A tyrosine on one of the target's strands lay beside a hydrophobic patch, with lysines and arginines scattered around the rim. This was the site, on a peptidylprolyl isomerase from green plants, that an 86-residue minibinder was modelled against. All structures and all gains or losses in binding came from computation, and none was checked by experiment.

Target: MIGLLFGVSSAVTGAFEAEGAGLPPEEKPRLCDNSCEKELLKVPMVTTESGLQYKDIKVGQGPSPPVGFQVAANYVAMVPSGQIFDSSLEKGQVYIFRVGSGQVIKGLDEGILSMKVGGKRRLYIPGSLAFPKGLNSAPGRPRVAPSSPVVFDVSLEYVPGLDIEEE

Starting binder: MSVEERVDDFVTFLEMAVIKGRGPIPMSEENFEDMLDFLKKNRDKISPEQLKKYLERMEKIVEAEEKREGKDYLDEMKKILDFLEQ

Computed backbone of the complex, before any changes:
């Protein structure tokens, strides 16, 4: 019964200590995981006349939101380094706003109008269409430099009155 | 949209974003500048009673923004508030 004296347990205890001591804080939730990032390398970039660029992660099956309608969307907003500065996922609530009405930055507004309900898209927003004066830092949120390009991952969940789930 | 509908929509959006505590808003200073210009061009189409109500609502929004970390739009909100006080 020599192998059952658990001398290996002492070595396992050392591995346990190293594992627990070196773990980083939990990752913030994202709309594009590692698999999604790999697939995006294959997706052609679209550039619009405004200079907005995007890649469709998933093309939706529903209609596009009409101009002036409210939409319900999830989003994760990142600085170029990949750090998140805003996220509806951290709040656990979809974000509701009116598209085509000037309620949000120009790049997000344009980027959603051509989406279809159920779709998911990565927006590469040039600084002129994002935050020209930037955004201040706050606890847990990096500064967004003036005129910095930003990345928005967007999931268009539904448009009130245009929900396709009831087909 | 009518003048009243557009102004009410903007103020309601800020109430939800700032007072309900949603955190940063995906707005820039340009969205606020556009609303200020709209208010200046359409002042005569808004009754004094409605201007007073928007002023009271904006005062609460500014007070809440002063308490928020980042204070991303405080100066822009104050410009709108100052206009409504005229």
């Amino acid at each position: 019964m020599i192998g059952l004296l658990f001398g290996v347990s002492s070595a396992v205890t050392g591995a346990f200590e190293a594992e627990g001591a070196g773990l980083p804080p939990e990752e913030k939730p994202r709309l594009c995981d590692n698999s999604c990032e790999k697939e995006l390398l294959k997706v052609p970039m679209v550039t619009t006349e405004s200079g907005l660029q995007y890649k469709d992660i998933k093309v939706g099956q529903g209609p596009s939101p009409p101009v002036g309608f409210q939409v319900a969307a999830n989003y994760v907003a990142m600085v170029p380094s990949g750090q998140i500065f805003d996220s509806s996922l951290e709040k656990g609530q979809v974000y509701i706003f009116r598209v085509g009405s000037g309620q949000v930055i120009k790049g997000l507004d344009e980027g959603i109008l051509s989406m279809k309900v159920g779709g998911k898209r990565r927006l590469y927003i040039p600084g002129s269409l994002a935050f020209p004066k930037g955004l201040n830092s706050a606890p847990g949120r990096p500064r967004v430099a003036p005129s910095s390009p930003v990345v928005f991952d967007v999931s268009l969940e539904y448009v009130p009155g245009l929900d396709i789930e009831e087909e | 949209m009518s003048v009243e509908e557009r102004v009410d929509d903007f103020v309601t959006f800020l109430e939800m974003a700032v007072i309900k505590g949603r955190g940063p808003i995906p707005m820039s200073e340009e969205n606020f500048e556009d609303m200020l210009d709209f208010l200046k061009k359409n002042r005569d189409k808004i009754s004094p009673e409605q201007l007073k109500k928007y002023l009271e609502r904006m005062e609460k929004i500014v007070e809440a923004e002063e308490k928020r970390e980042g204070k991303d739009y405080l100066d822009e909100m104050k410009k709108i508030l100052d206009f409504l006080e005229q």

At the start, the binder's Phe13 and Arg22 leaned on that tyrosine, Tyr95. A binder loop set Pro26 against target Val104, Leu108 and Phe152, while binder Asp9, Glu30, Asp72 and Glu76 paired with target Arg98, Lys106, Arg141 and Lys133, respectively. This design was the first baseline.

Round one, p.Glu69Asp + p.Asp72Lys, was predicted to be severely damaging. Binder Glu69 had touched target Pro139, and Asp72 had engaged target Leu135, Asn136 and Arg141. The variant could not be placed reliably. A lysine facing Arg141 would plausibly turn attraction into repulsion, though the two substitutions were not separated.

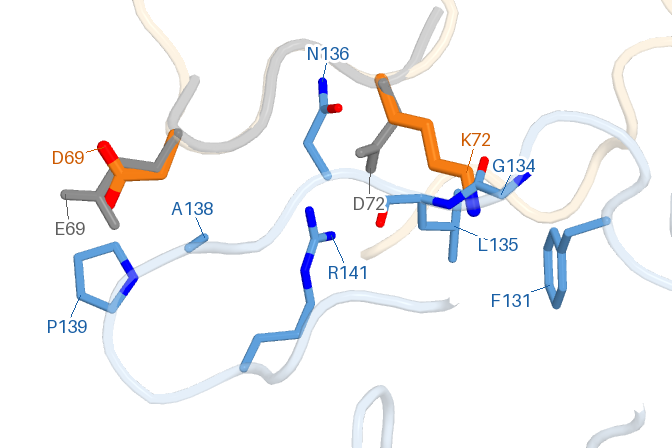
The p.Glu69Asp + p.Asp72Lys variant is laid onto the earlier pose, with old side chains gray, new ones orange and target residues, including Leu135, Pro139 and Arg141, blue. Dashes in these pictures mark polar contacts in a single prediction; the text follows the consensus of the predictions, so the two can differ.

With p.Phe13Met + p.Arg22Gln in round two, predicted binding was weaker. Binder Met13 still reached target Tyr95 and Gln103 but lost Phe97, suggesting that a flexible thioether replaced the ring poorly. Binder Gln22 also gave up packing against Tyr95 for a hydrogen bond to target Gln93.

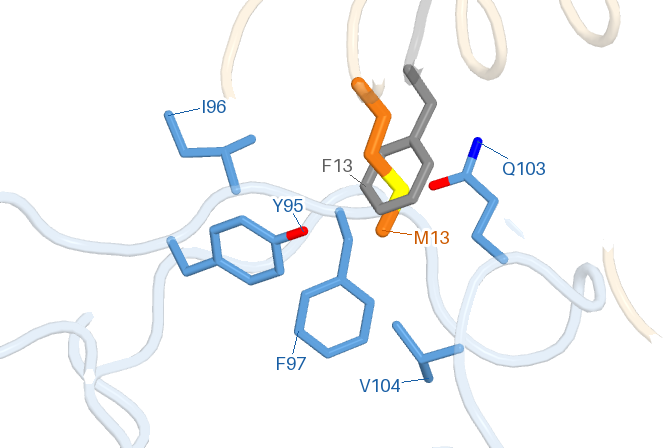
Binder p.Phe13Met is shown with target Tyr95, Phe97 and Gln103.

Round three tried p.Pro26Lys + p.Glu30Asp, which was far inferior by the score. No trustworthy pose emerged. Lysine would bring a charge into the hydrophobic patch that held binder Pro26, and the shorter acid might have strained the pairing with target Lys106.

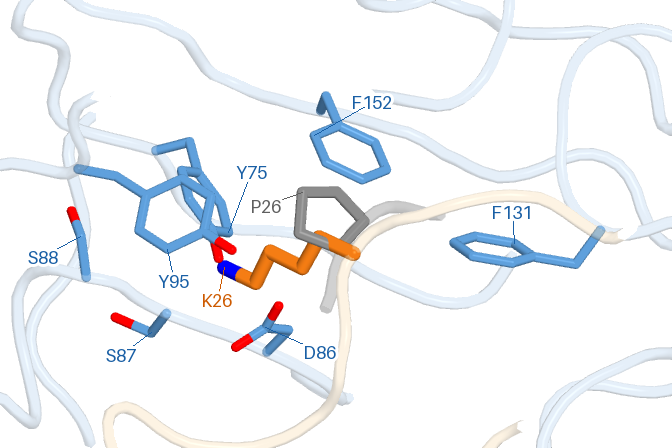
Binder p.Pro26Lys is overlaid on the earlier pose near target Tyr75, Tyr95 and Phe152.

In round four, p.Glu29Arg + p.Glu69Met was predicted to impair binding greatly. Binder Glu29 had rested on target Pro132 and Lys133, hydrogen bonding to the lysine's backbone. The variant's placement was uncertain, but removing two acids and adding an arginine probably suited this basic rim badly.

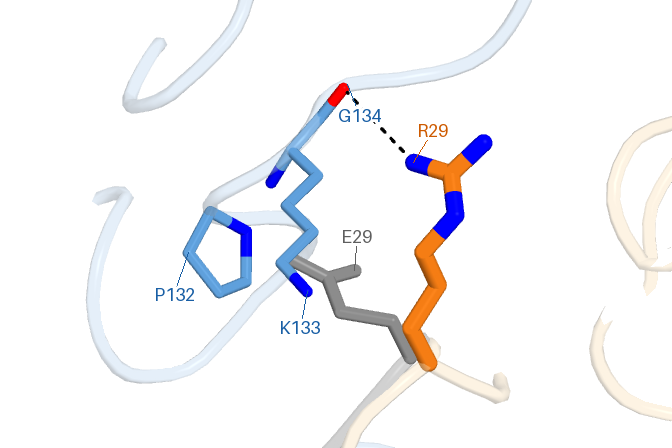
Binder p.Glu29Arg appears beside target Pro132, Lys133 and Gly134.

Round five, p.Met16Arg + p.Lys71Arg, was predicted to be advantageous and became the baseline. On the binder's first helix, Met16 had made no lasting contact, whereas Arg16 just reached target Ile96. Binder position 71 brushed target Asn136 both before and after. Such faint contacts did little to explain the gain.

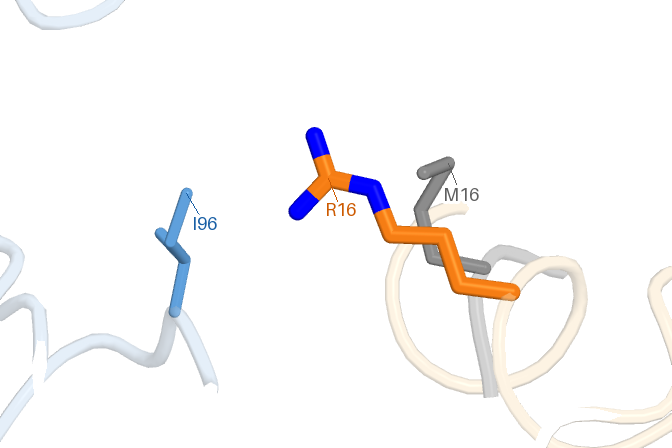
Binder p.Met16Arg is drawn with target Ile96.

The single substitution of round six, p.Arg22Tyr, was predicted to be tolerated, with no real change, and was not kept. In this baseline, binder Arg22 only grazed target Lys91 and Gln93. Tyrosine packed against both and against Tyr95, and hydrogen bonded to Gln93, yet the added contact brought no evident benefit.

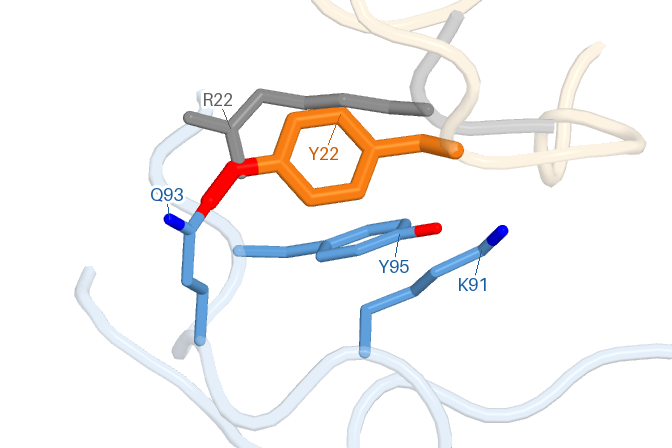
Binder p.Arg22Tyr is shown among target Lys91, Gln93 and Tyr95.

Round seven, p.Arg22Tyr + p.Gly70Pro, was predicted to improve binding, and both substitutions were carried forward. Binder Tyr22 lay against target Tyr95, its backbone bonding to Lys91. Binder Pro70 settled on target Ala138 and Arg141, where glycine had only skimmed the arginine. Binder Ile25 also gained contacts, while Asn31 lost hydrogen bonds. Since the tyrosine alone had been neutral, the proline probably made the difference, by itself or together with it, perhaps by stiffening its loop.

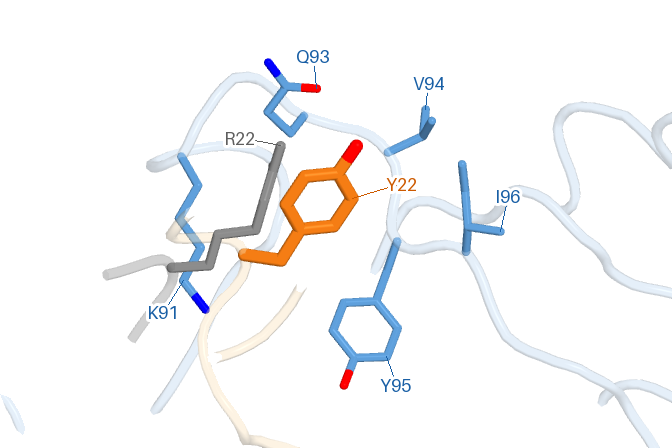
Binder p.Arg22Tyr is seen with target Lys91, Gln93, Val94 and Tyr95.

For p.Met1Arg + p.Glu29Lys, in round eight, predicted binding was much weaker. The binder's first residue left target Arg98, and Lys29 still touched target Lys133 but could not keep glutamate's salt bridge. Both substitutions put a positive charge near another, a likely cost that a new bridge from binder Glu33 to Lys133 did not offset.

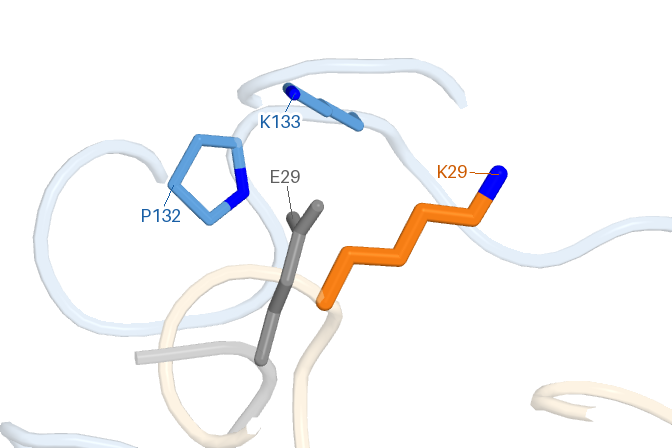
Binder p.Glu29Lys is shown next to target Pro132 and Lys133.

Round nine brought p.Phe13Ile + p.Glu30Asp, predicted to be highly damaging. Binder Asp30 preserved the salt bridge to target Lys106, but Ile13 lost target Tyr95 and Phe97, retaining only Gln103. Binder Tyr22 also came off Tyr95. The contacts cast more suspicion on the missing aromatic ring than on the shortened acid.

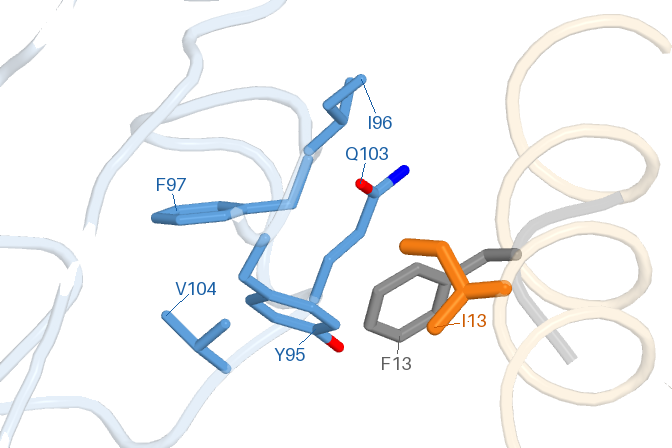
Binder p.Phe13Ile appears with target Tyr95, Phe97 and Gln103.

In round ten, p.Glu30His + p.Pro70Tyr proved markedly inferior by the score. Neither new side chain held a stable contact, so the bridge to target Lys106 and the proline's packing on target Ala138 and Arg141 both disappeared. The binder shifted, and its Glu29 and Asp72 lost their salt bridges too. Lost charge, added bulk or both could have been responsible.

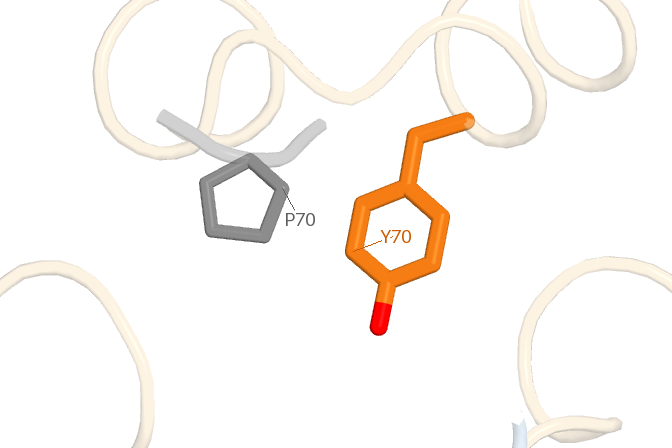
The p.Pro70Tyr substitution is shown with the old binder laid onto the new pose.

Round eleven, p.Gly23Ala + p.Pro70Asp, was predicted to impair binding sharply. Binder Ala23 met target Tyr95, and Asp70 formed a salt bridge with target Arg141 but left Ala138. Meanwhile the backbone of binder Tyr22 and Ile25 lost hydrogen bonds to target Lys91 and Tyr75. Replacing a glycine and a proline may have disturbed loop geometry more than a new charge pair could repay.

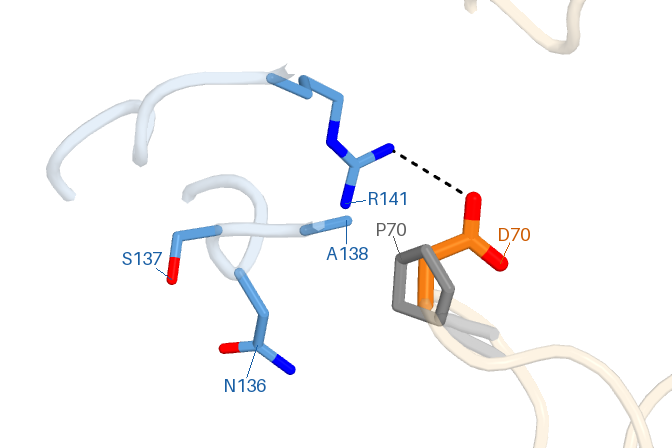
Binder p.Pro70Asp is drawn beside target Asn136, Ala138 and Arg141.

With p.Tyr22Leu + p.Ser28Ala in round twelve, predicted binding was weaker. Binder Leu22 lost the ring's contact with target Tyr95. Binder Ser28 had packed against target Val104 and shared a backbone hydrogen bond with Gln103, and alanine kept neither. Alanine has the same backbone groups, so the loop had presumably moved locally.

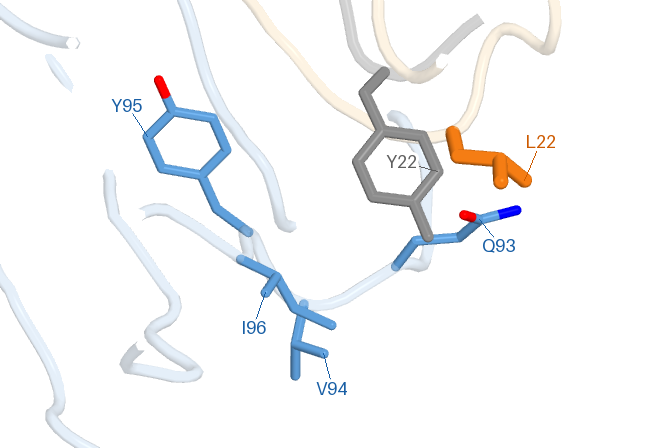
Binder p.Tyr22Leu is shown along target Gln93, Val94 and Tyr95.

Round thirteen paired p.Phe13Leu + p.Pro26Asp, and the result was predicted to be very damaging. Binder Leu13 missed target Phe97, as methionine and isoleucine had. Binder Asp26 abandoned target Tyr75, Tyr95, Leu108 and Phe152, and its backbone bond moved from target Ile105 to Gln103 as the pose changed. Burying a carboxylate is costly, which could explain that retreat.

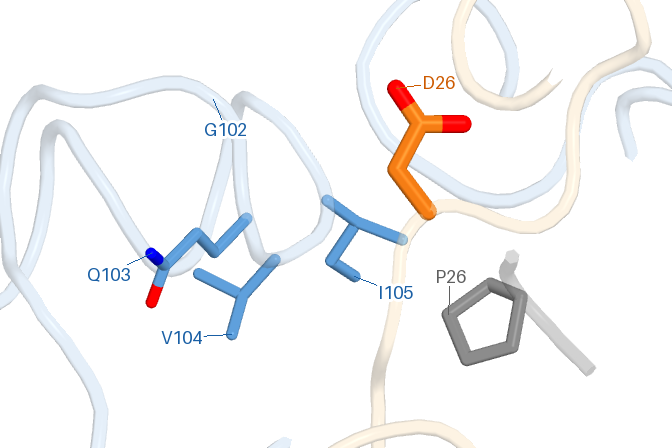
Binder p.Pro26Asp is shown near target Gln103, Val104 and Ile105, with the old binder laid onto the new pose.

In round fourteen, p.Asp9Tyr + p.Asn31Leu was far inferior by the score. Binder Asp9 had bridged to target Arg98 and hydrogen bonded to Gln103, while binder Asn31 had rested against target Gly102 and Gln103. With no dependable model of the variant complex, one could only infer that larger, greasier side chains fitted this polar corner poorly.

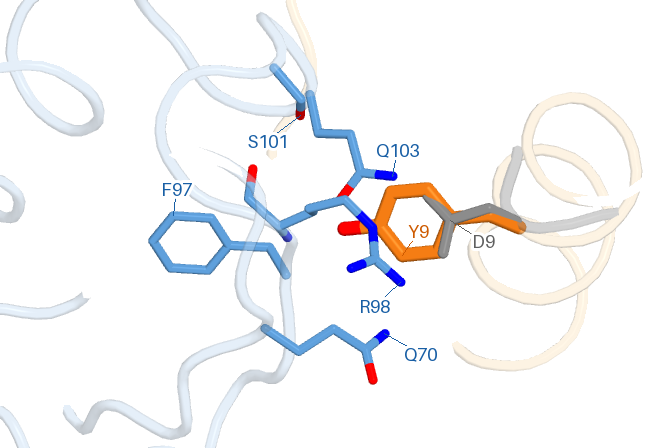
Binder p.Asp9Tyr is superimposed on the earlier pose near target Phe97, Arg98 and Gln103.

Round fifteen, p.Ile25Gly, gave stronger predicted binding and became the baseline. Binder Ile25 had packed against target Asp86, Phe131, Leu135 and Arg141, with a backbone bond to target Tyr75, whereas glycine made only glancing contacts. Binder Pro24 gained a backbone hydrogen bond to target Tyr95, although Tyr22 lost its hold on Lys91 and Tyr95. Removing the branched side chain may have relaxed the loop or spared nearby target charges from burial.

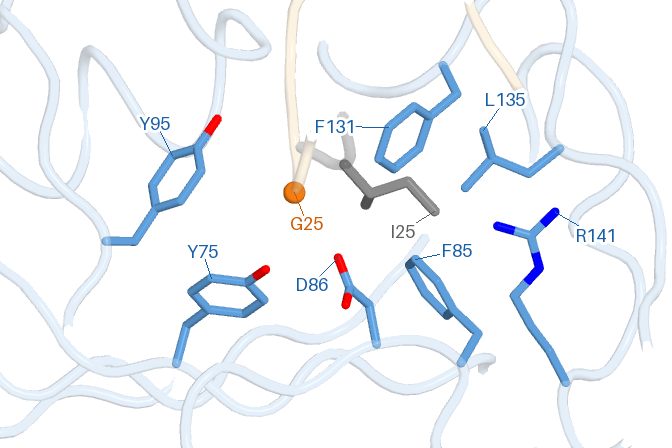
Binder p.Ile25Gly appears among target Tyr75, Asp86, Tyr95, Phe131 and Arg141.

For round sixteen, p.Gly23Ile + p.Pro26Tyr was predicted to impair binding heavily. Binder Ile23 scarcely met the target. Binder Tyr26 kept the backbone bond to target Ile105 and touched Tyr95 and Val104, but lost target Tyr75, Leu108 and Phe152. The new hydrogen bond from binder Pro24 went as well. The larger ring apparently could not sit where proline had.

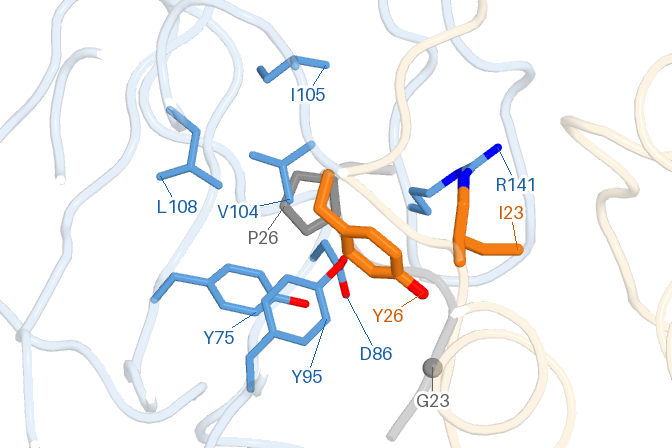
Binder p.Gly23Ile + p.Pro26Tyr is shown with target Tyr75, Asp86, Tyr95, Val104 and Ile105.

Round seventeen, p.Gly21Arg + p.Asp72Glu, left predicted binding essentially unchanged, so the baseline stood. Unlike glycine, binder Arg21 reached target Tyr95 and bonded to the backbone of Gln93 and Val94, but binder Tyr22 lost Gln93, perhaps an even trade. Binder Glu72 preserved aspartate's packing on target Leu135 and its bridge to Arg141.

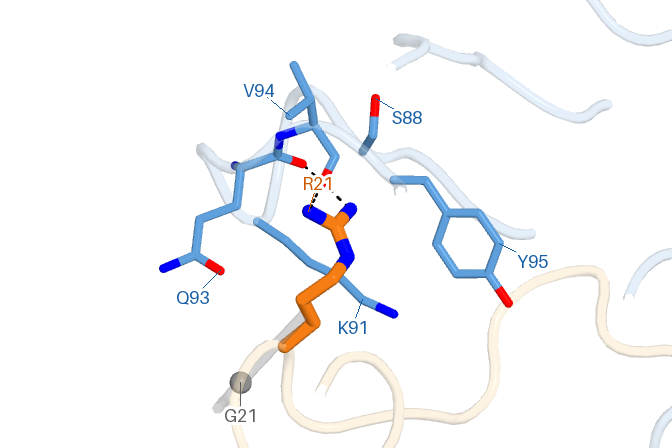
Binder p.Gly21Arg is drawn with target Gln93, Val94 and Tyr95.

The best design was therefore that of round fifteen, carrying p.Met16Arg + p.Arg22Tyr + p.Ile25Gly + p.Gly70Pro + p.Lys71Arg. It was far superior to the start by the score, and its interface was modelled with confidence.

Final binder: MSVEERVDDFVTFLERAVIKGYGPGPMSEENFEDMLDFLKKNRDKISPEQLKKYLERMEKIVEAEEKREPRDYLDEMKKILDFLEQ

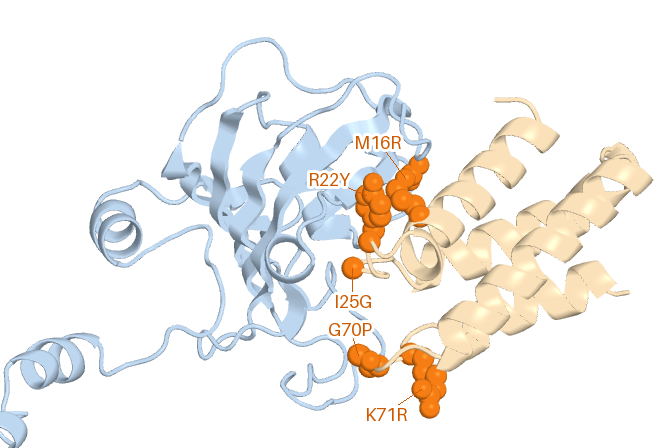
The whole final complex is shown with the target pale blue, the binder pale orange and side chains that differ from the start as orange spheres.

The predictions favored a compact proline at binder position 26, set against target Tyr75, Tyr95, Leu108 and Phe152. Its loop was fastened by backbone hydrogen bonds from binder Pro24, Pro26 and Ser28 to target Tyr95, Ile105 and Gln103, and did better with glycine than isoleucine at 25. At binder position 13, phenylalanine was the only residue tried that reached target Phe97. At the edges, the favored design placed Arg16 on target Ile96, Tyr22 on target Gln93 and Val94, and Pro70 on target Ala138 and Arg141.

Around that core, the predictions favored keeping acids at binder positions 9, 29, 30, 72 and 76, facing the target's Arg98, Lys106, Lys133 and Arg141. They argued against reversing those charges, putting charge or bulk at 26, swapping the ring at 13 for an aliphatic chain, or replacing Pro70. Those warnings all came from paired substitutions, so each remained an inference. Extra contacts alone did not ensure stronger predicted binding, and the target appeared to reward a well-seated loop with complementary charges around it.